# An antibody Fv on the strands of a bacterial thioesterase

The surface covered by this antibody fragment lay across several β-strands of a thioesterase from Gammaproteobacteria. It mixed hydrophobic side chains with small polar and acidic ones, and was bordered by a short loop and by the enzyme's C-terminal tail. All structures and binding effects described here were model predictions, and experiments might show otherwise.

Target sequence: MVVHQGVAHPNMCDIMGHMTTRYYVAMFDDASYHFLFKAFGWAGDHAQTEGVGWADVKHVIDYADEVGAGDLLEISAQLEKIGGKSLTVSYSMFNISRNNLAATLQSTSVYFDLTARKAIPITDAMRDQASTYLAPASP

Starting design: VH: EVQLVESGGGLVQPGGSLRLSCSASGFTFSLYAMHWVRQVPGKGLVWISFTQASGGKTAYADSVRGRFIISRDNAKNTLYLEMNNLRGEDTAVYYCARSGILGLDWGQGTLVTVSS VL: DIQLTQSPDSLAVSLGERATINCKSSQSLQFSHELNQLLNWYQQRPGQPPRLLIHWAYYRASGVPDRFSGSGFGTDFTLTITSLQAEDVAIYYCQQMKSYEWTFGQGTKLEIK

A model of the two together, with the target as the first chain:
Amino acid sequence: MVVHQGVAHPNMCDIMGHMTTRYYVAMFDDASYHFLFKAFGWAGDHAQTEGVGWADVKHVIDYADEVGAGDLLEISAQLEKIGGKSLTVSYSMFNISRNNLAATLQSTSVYFDLTARKAIPITDAMRDQASTYLAPASP
Amino acid sequence: EVQLVESGGGLVQPGGSLRLSCSASGFTFSLYAMHWVRQVPGKGLVWISFTQASGGKTAYADSVRGRFIISRDNAKNTLYLEMNNLRGEDTAVYYCARSGILGLDWGQGTLVTVSS
Amino acid sequence: DIQLTQSPDSLAVSLGERATINCKSSQSLQFSHELNQLLNWYQQRPGQPPRLLIHWAYYRASGVPDRFSGSGFGTDFTLTITSLQAEDVAIYYCQQMKSYEWTFGQGTKLEIK
Repeated sequence: MVVHQGVAHPNMCDIMGHMTTRYYVAMFDDASYHFLFKAFGWAGDHAQTEGVGWADVKHVIDYADEVGAGDLLEISAQLEKIGGKSLTVSYSMFNISRNNLAATLQSTSVYFDLTARKAIPITDAMRDQASTYLAPASP
Repeated sequence: EVQLVESGGGLVQPGGSLRLSCSASGFTFSLYAMHWVRQVPGKGLVWISFTQASGGKTAYADSVRGRFIISRDNAKNTLYLEMNNLRGEDTAVYYCARSGILGLDWGQGTLVTVSS
Repeated sequence: DIQLTQSPDSLAVSLGERATINCKSSQSLQFSHELNQLLNWYQQRPGQPPRLLIHWAYYRASGVPDRFSGSGFGTDFTLTITSLQAEDVAIYYCQQMKSYEWTFGQGTKLEIK
């Protein structure tokens, strides 16, 4: 599913005109909030109102190609795995302007009680809701 | 709403030339790579050419390389395909298409017939 | 240049039965992770432009019924249609996004037996 669209503004780029890695990460972070909202109805204010959130545990980013100033980027998300307390999501950044894949992120996060400061189980209701986005098992 | 409207198709003699246009609306055309894809009536889809949003890089299928020229006018939101030295096998419906992470968004196509 | 070869070229299947269409790529379409298979499936009904069915090998496009599914990885991919319906009469194409040149398979014509 498409979870983010962004433009590489000149101020995101180095002196060679290439978007720096911090902005790849920033756009992936934006995409993750949109994914969590679409998959679970979770928004950032739920940390304050519900005392629950998602804590990032691991990011693996593969950089495939450079992004230039003015390029339009689009990010899709695929739900890879739902564990007992964890979620693995694959994000792909496509450079629409150049017609190529720019980068991917594999993200692992845990469902977290912010008051108790511990990982908590993903509920059956959440698991059922998110299963519609789960990728098929590997062949 | 994304709209891609092809025009400029028609009947042309072998060896002739024709220029197709694709008028784009409903999105920021200058940010998108664009493609041409053709389909001979009763046969499959064949990718022809693409151009990056800037026009800085183009590529062509071998069957049209050296005869077809893709170009764009970002100020007019228009994609072009200049077709030269046309042959009978170039008879097809020509589609303008917009690039995206989910694949292509298609126009309705314009028919080119190359016939004596 | 990445070549895609579909099999069969045409297929006749009874209503309610299962149809299977294969696509073989001359190069791996995987980028990094197994779930990043840069292959799409399109449906083209008579007189209509192509419609996206499956993106990136596995993921149904919006509004595509559950009877359509995709599988495979690397160089070998499959589109499966279960419980075939009359509206599924179409030509089906695979298409790759790994290279700049977004090439198509030659197509597979699906008919009702």

Binder residues are marked VH or VL and numbered sequentially along each chain. At the start, VH made backbone hydrogen bonds with target Ile96 and Ser97, both chains gathered around target Phe94 and Asn99, and VL extended toward the tail. Each trial was compared with the reference, the best design up to that point, beginning with the starting design.

## CDR-L1, CDR-H1 and the surroundings of target Asn99

The first trial combined threonine in place of VH Ser99, serine in place of VL Phe31 and phenylalanine in place of VL Leu35, and it greatly weakened the predicted interaction. VH Ser99 had hydrogen-bonded to target Asn99, VL Phe31 had rested on target Ala64, Leu101 and Thr104, and VL Leu35 had touched target Glu80 and Ala135. The variant could not be placed reliably on the target. Removing an aromatic ring from a largely nonpolar patch was a plausible cost, but no single change could be blamed.

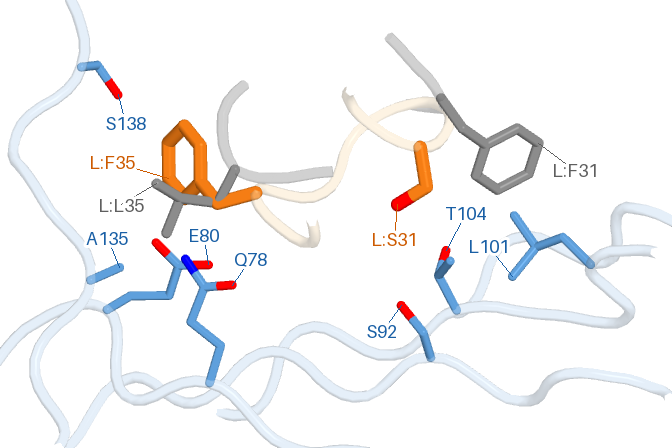
Phenylalanine in place of VL Leu35 and serine in place of VL Phe31 near target Glu80, Leu101, Thr104 and Ala135, with old side chains gray, new ones orange and target residues blue. Only one of the repeated predictions is pictured each time, with dashes for its possible hydrogen bonds; the discussion ignores those that don't recur across predictions.

Introducing isoleucine in place of VH Leu31, lysine in place of VL His33 and valine in place of VL Asn36 brought a steep decline in predicted binding. VH Leu31 had lain against target Leu72, with its backbone bonded to target Ser97. VL His33 had hydrogen-bonded to target Glu80 and Gln106, while VL Asn36 only grazed the strands. Lysine might in principle have paired with the glutamate, but the modelled arrangement was too uncertain to show which contacts survived.

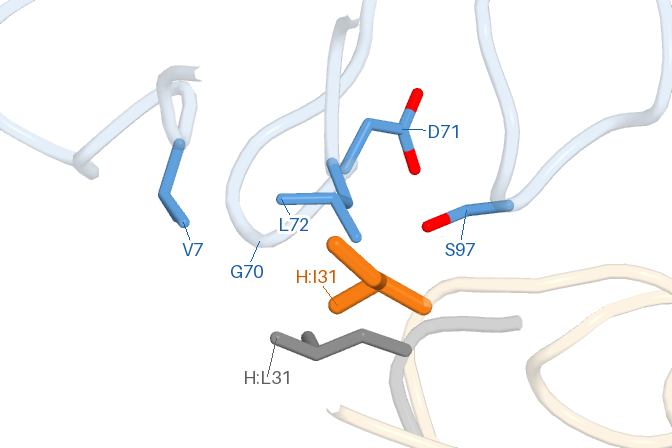
Isoleucine in place of VH Leu31, laid onto the earlier pose beside target Leu72 and Ser97.

The binder bearing valine in place of VH Ala33 was predicted to underperform the reference by a wide margin. The alanine had made a backbone-to-backbone hydrogen bond with target Ile96 and nestled against target Asn99. No dependable structure emerged for the variant. Since paired backbones must approach closely, the likely difficulty was a lack of room for two more methyl groups.

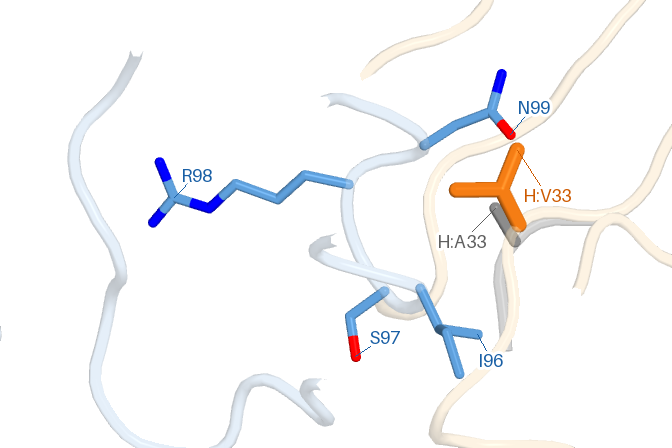
Valine in place of VH Ala33, laid onto the earlier pose beside target Ile96 through Asn99.

## CDR-L3 and CDR-H3

Glutamine in place of VL Tyr100 strengthened the predicted interaction with the target. Tyrosine had both leaned on and hydrogen-bonded to target Asn100. Glutamine gave up those contacts, kept the backbone hydrogen bond to target Asn99 and added a bond to the backbone of target Arg98. A flexible amide apparently suited this polar edge better than a bulky phenol, even though VL His33 and VL Phe73 lost packing elsewhere. This variant became the reference.

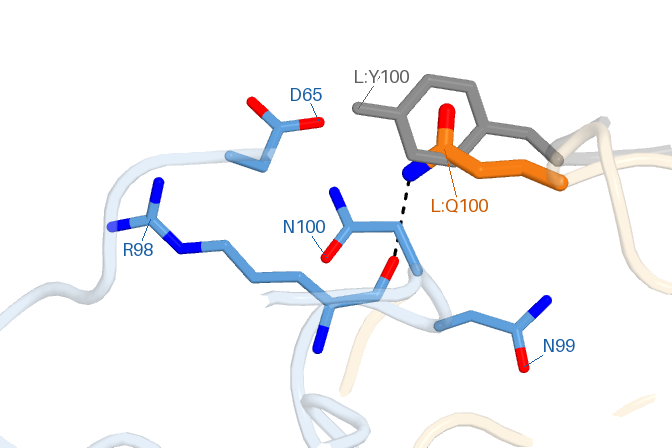
Glutamine in place of VL Tyr100, with target Arg98, Asn99 and Asn100.

With valine in place of VH Ile101, there was no appreciable shift in computed binding. The shorter side chain no longer reached target Ile75 and Ser92, but it still met target Glu74, Ser76 and Phe94, and the backbone hydrogen bond to Glu74 held. Those retained contacts seemed to be the ones that mattered. With no gain from the change, the reference kept isoleucine.

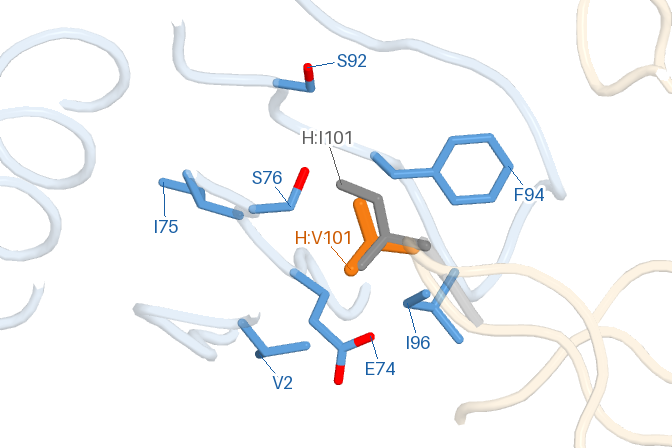
Valine in place of VH Ile101, with target Glu74, Ile75, Ser76, Ser92 and Phe94.

The binder carrying tryptophan in place of VH Gly100 fell far below the reference in predicted binding. Glycine had only skimmed target Glu74, Phe94 and Ile96, and the large indole added no more than a glancing contact with target Val2. VH Tyr32 lost its hydrogen bond to target Gln5, while VL Phe73 regained contact with target Pro139. These small shifts hardly explained so large a loss. The loop may have needed glycine's compactness or backbone freedom.

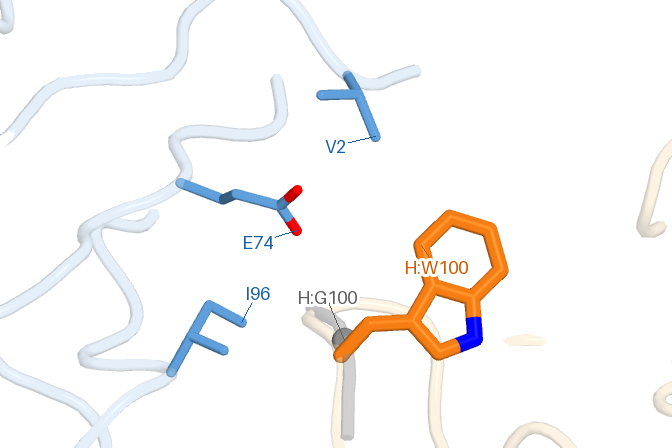
Tryptophan in place of VH Gly100, with target Val2, Glu74 and Ile96.

Together, aspartate in place of VH Gly100, tyrosine in place of VH Leu102 and aspartate in place of VL Phe31 sharply weakened the modelled interaction. In the reference, VH Leu102 had touched target Val2, and VL Phe31 had covered target Asp62, Ala64, Leu101 and Thor104. A carboxylate replacing that ring would have faced a like charge and nonpolar neighbors, and the VH glycine was again missing. Either could have contributed, but the variant yielded no trustworthy complex to inspect.

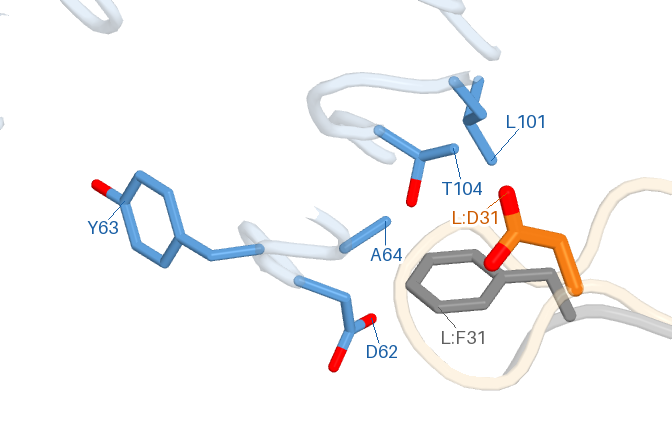
Aspartate in place of VL Phe31, laid onto the earlier pose beside target Asp62, Ala64, Leu101 and Thr104.

## Target Glu80 and the C-terminal tail

Putting arginine in place of VL Tyr59 produced a decline in predicted binding. Tyrosine had lain across target Gln78 and Ala135. Arginine kept the first contact and formed a salt bridge with target Glu80, but let go of the alanine. Farther off, VL Gln100 gained contact with target Asn100, while VH lost hydrogen bonds to target Gln5 and Arg98 and some packing against target Asn99. The salt bridge, whose charges were costly to take out of water, seemed a poor exchange for the aromatic ring.

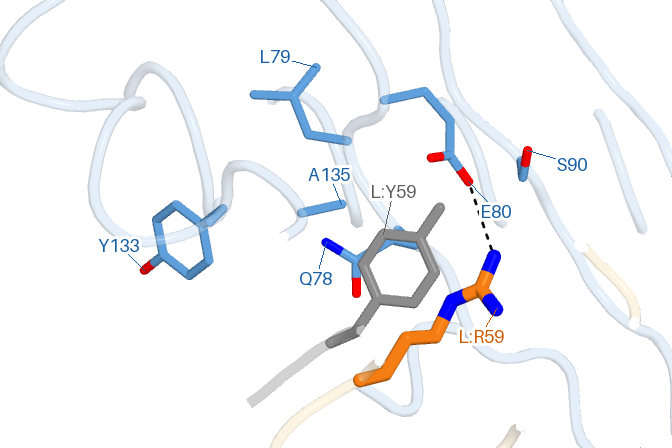
Arginine in place of VL Tyr59, with target Gln78, Glu80 and Ala135.

The binder bearing tyrosine in place of VL Leu35 was predicted to outperform the reference. By this stage leucine was making firm contact only with target Glu80, whereas tyrosine also reached target Ala135 and Pro139. VL Glu34 and VL Tyr58 settled against that proline too, and VL Gln100 touched target Asn100. Aromatic faces pair well with proline rings, and the longer side chain probably helped gather the tail against VL. The change was carried forward alongside VL Gln100.

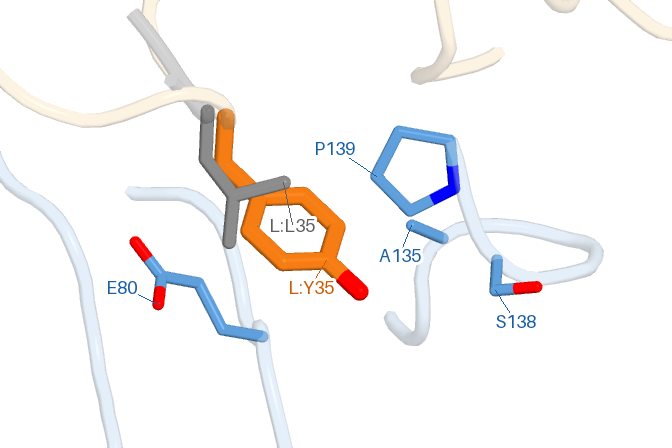
Tyrosine in place of VL Leu35, with target Glu80, Ala135, Ser138 and Pro139.

## The VH side of the interface

The combination of phenylalanine in place of VH Tyr32, valine in place of VH Ile101 and aspartate in place of VH Leu102 greatly weakened the computed interaction. Phenylalanine preserved the contacts with target Leu72 and Ile96. Valine kept its backbone bond to target Glu74 but this time lost all its packing, and aspartate abandoned target Val2 without finding a steady partner. Several VL contacts also shifted. Because valine alone had been tolerated, the new charge beside it was a reasonable suspect, although the trial did not isolate it.

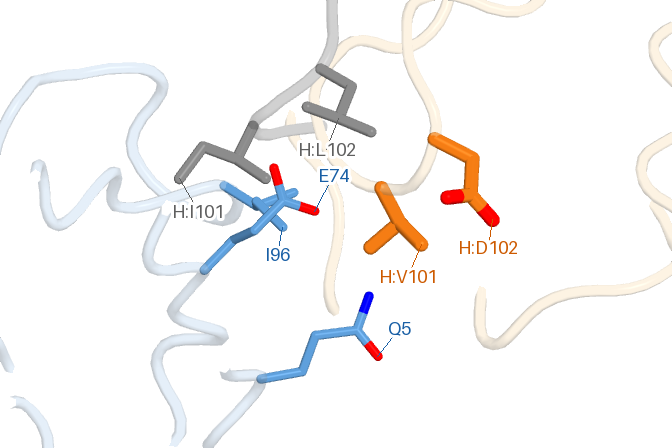
Valine in place of VH Ile101 and aspartate in place of VH Leu102, with the old binder laid onto the new pose near target Gln5, Glu74 and Ile96.

Introducing threonine in place of VH Ala33 gave a large drop in expected binding. The variant had no well-defined placement, so the fate of alanine's contacts with target Ile96 and Asn99 was unknown. Threonine resembles valine in shape but carries a hydroxyl. Their similar results pointed to bulk or branching, more than polarity, as the obstacle.

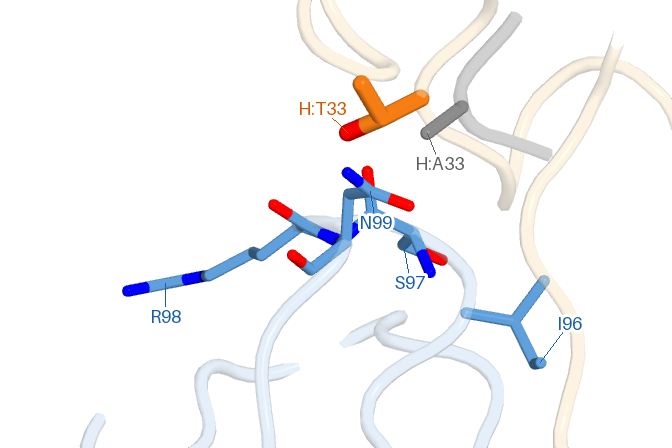
Threonine in place of VH Ala33, laid onto the earlier pose beside target Ile96 through Asn99.

The binder with histidine in place of VH Ala33, threonine in place of VH Phe50 and serine in place of VL Leu38 trailed far behind the reference in the predictions. Both original VH residues had bordered target Asn99, whereas VL Leu38 had merely brushed target Leu101. Again the geometry was unresolved. Crowding at VH position 33 fitted the earlier trials, though losing the phenylalanine ring could also have mattered.

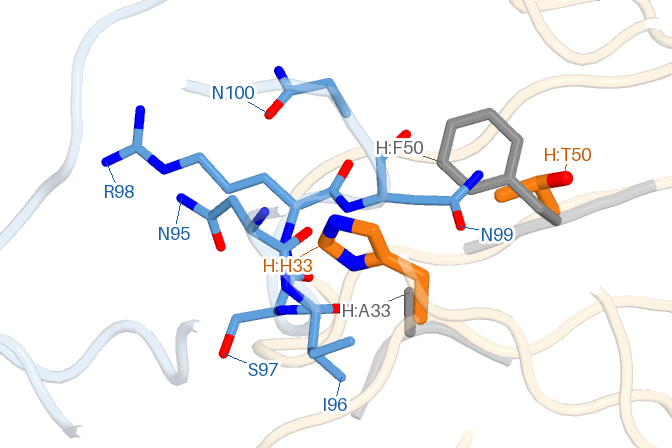
Histidine in place of VH Ala33 and threonine in place of VH Phe50, laid onto the earlier pose beside target Asn95 through Asn100.

Phenylalanine in place of VH Leu102 weakened the predicted interaction severely. The ring kept leucine's contact with target Val2 and added one with target Ser76. However, neighboring VH Ile101 lost its backbone bond to target Glu74 and its contact with target Ser92, and VH Gln52 lost its bond to the backbone of target Arg98. The larger side chain appeared to have gained its contact by unseating more useful ones.

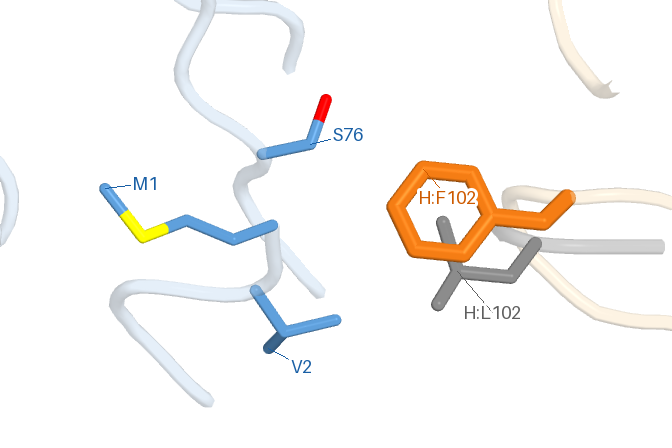
Phenylalanine in place of VH Leu102, with target Met1, Val2 and Ser76.

## CDR-L2 and the center of the interface

Combining aspartate in place of VH Ser54, threonine in place of VH Ser99 and tryptophan in place of VL Tyr59 brought an improvement in predicted binding. VH position 54 made no lasting target contact in either form. Threonine preserved the hydrogen bond to target Asn99 and, with its extra methyl group, fitted against target Phe94, Ile96 and Asn99. Tryptophan retained the contacts with target Gln78 and Ala135, added target Leu79, and hydrogen-bonded to the target backbone at Leu79 and Tyr133. VL Asn36 also engaged target Thr104.

All three changes entered the reference, and the credit could not be divided among them. Threonine's presence here did suggest that the first trial's loss had owed more to its VL changes.

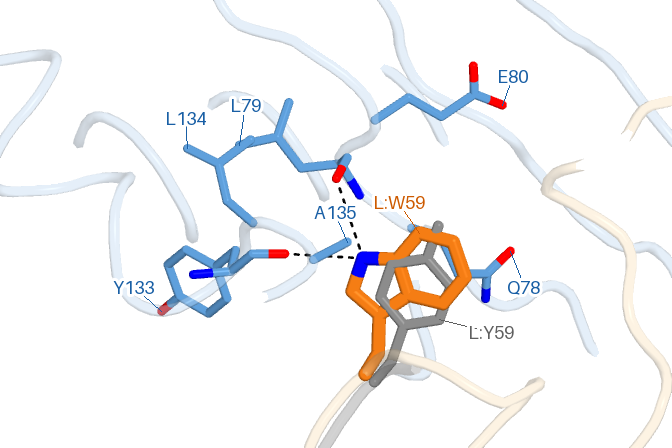
Tryptophan in place of VL Tyr59, with target Gln78, Leu79, Tyr133 and Ala135.

The binder bearing leucine in place of VH Ile101, lysine in place of VL Arg60 and lysine in place of VL Gln100 was predicted to fare far worse than the reference. Leucine still lay on the strands, trading target Ser92 for Val2, but lacked the backbone bond to target Glu74. VL Lys100 touched target Asn100 but forfeited glutamine's bond to target Arg98, and VL position 60 lost a faint contact with target Thr132. VH also lost its bond to target Gln5, and VH Leu102 left target Val2. The missing hydrogen bonds offered a likely explanation, without singling out one change.

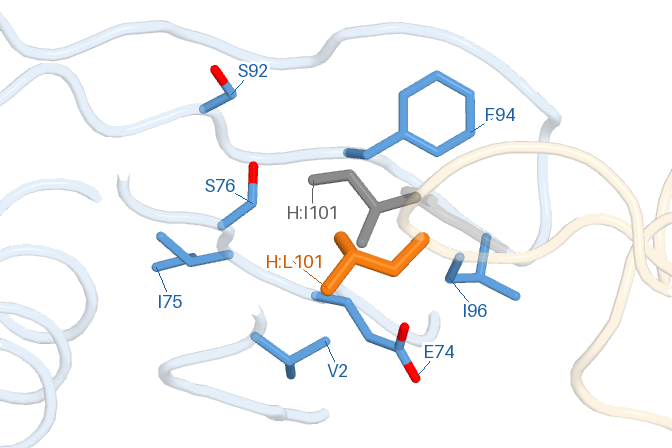
Leucine in place of VH Ile101, with target Val2, Glu74, Ser76, Ser92 and Phe94.

## The interface as a whole

The best design came from the fourteenth trial and was predicted to bind far better than the start. It carried VH Asp54 and Thr99 together with VL Tyr35, Trp59 and Gln100.

Final design: VH: EVQLVESGGGLVQPGGSLRLSCSASGFTFSLYAMHWVRQVPGKGLVWISFTQADGGKTAYADSVRGRFIISRDNAKNTLYLEMNNLRGEDTAVYYCARTGILGLDWGQGTLVTVSS VL: DIQLTQSPDSLAVSLGERATINCKSSQSLQFSHEYNQLLNWYQQRPGQPPRLLIHWAYWRASGVPDRFSGSGFGTDFTLTITSLQAEDVAIYYCQQMKSQEWTFGQGTKLEIK

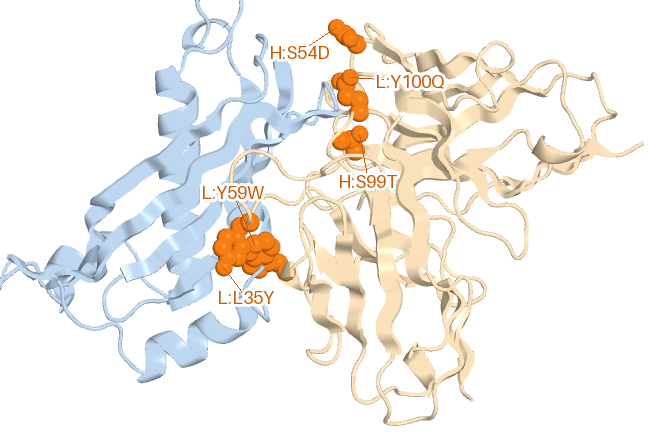
The whole final complex, with the target pale blue, the binder pale orange and the side chains that differ from the start shown as orange spheres.

The predictions favored a close fit around target Phe94 and the stretch from Ile96 to Asn99. That meant a very small residue at VH 33, a small hydroxyl-bearing one at VH 99 and an amide at VL 100 able to reach the target backbone, with VH His35, VH Phe50 and VL Trp102 surrounding the target asparagine. Over the strands they favored glycine at VH 100, isoleucine or valine at VH 101 with its backbone bonded to target Glu74, and leucine at VH 102. Toward the tail they favored aromatic residues at VL 35 and 59. Phenylalanine at VL 31 also seemed worth keeping, though it was never changed alone.

The predictions disfavored added bulk at VH 33, 100 and 102, arginine at VL 59 and, less certainly, acidic side chains in place of hydrophobic contacts. Larger rings found room near the target's tail, while the VH loops did best with compact residues that left their backbone hydrogen bonds undisturbed.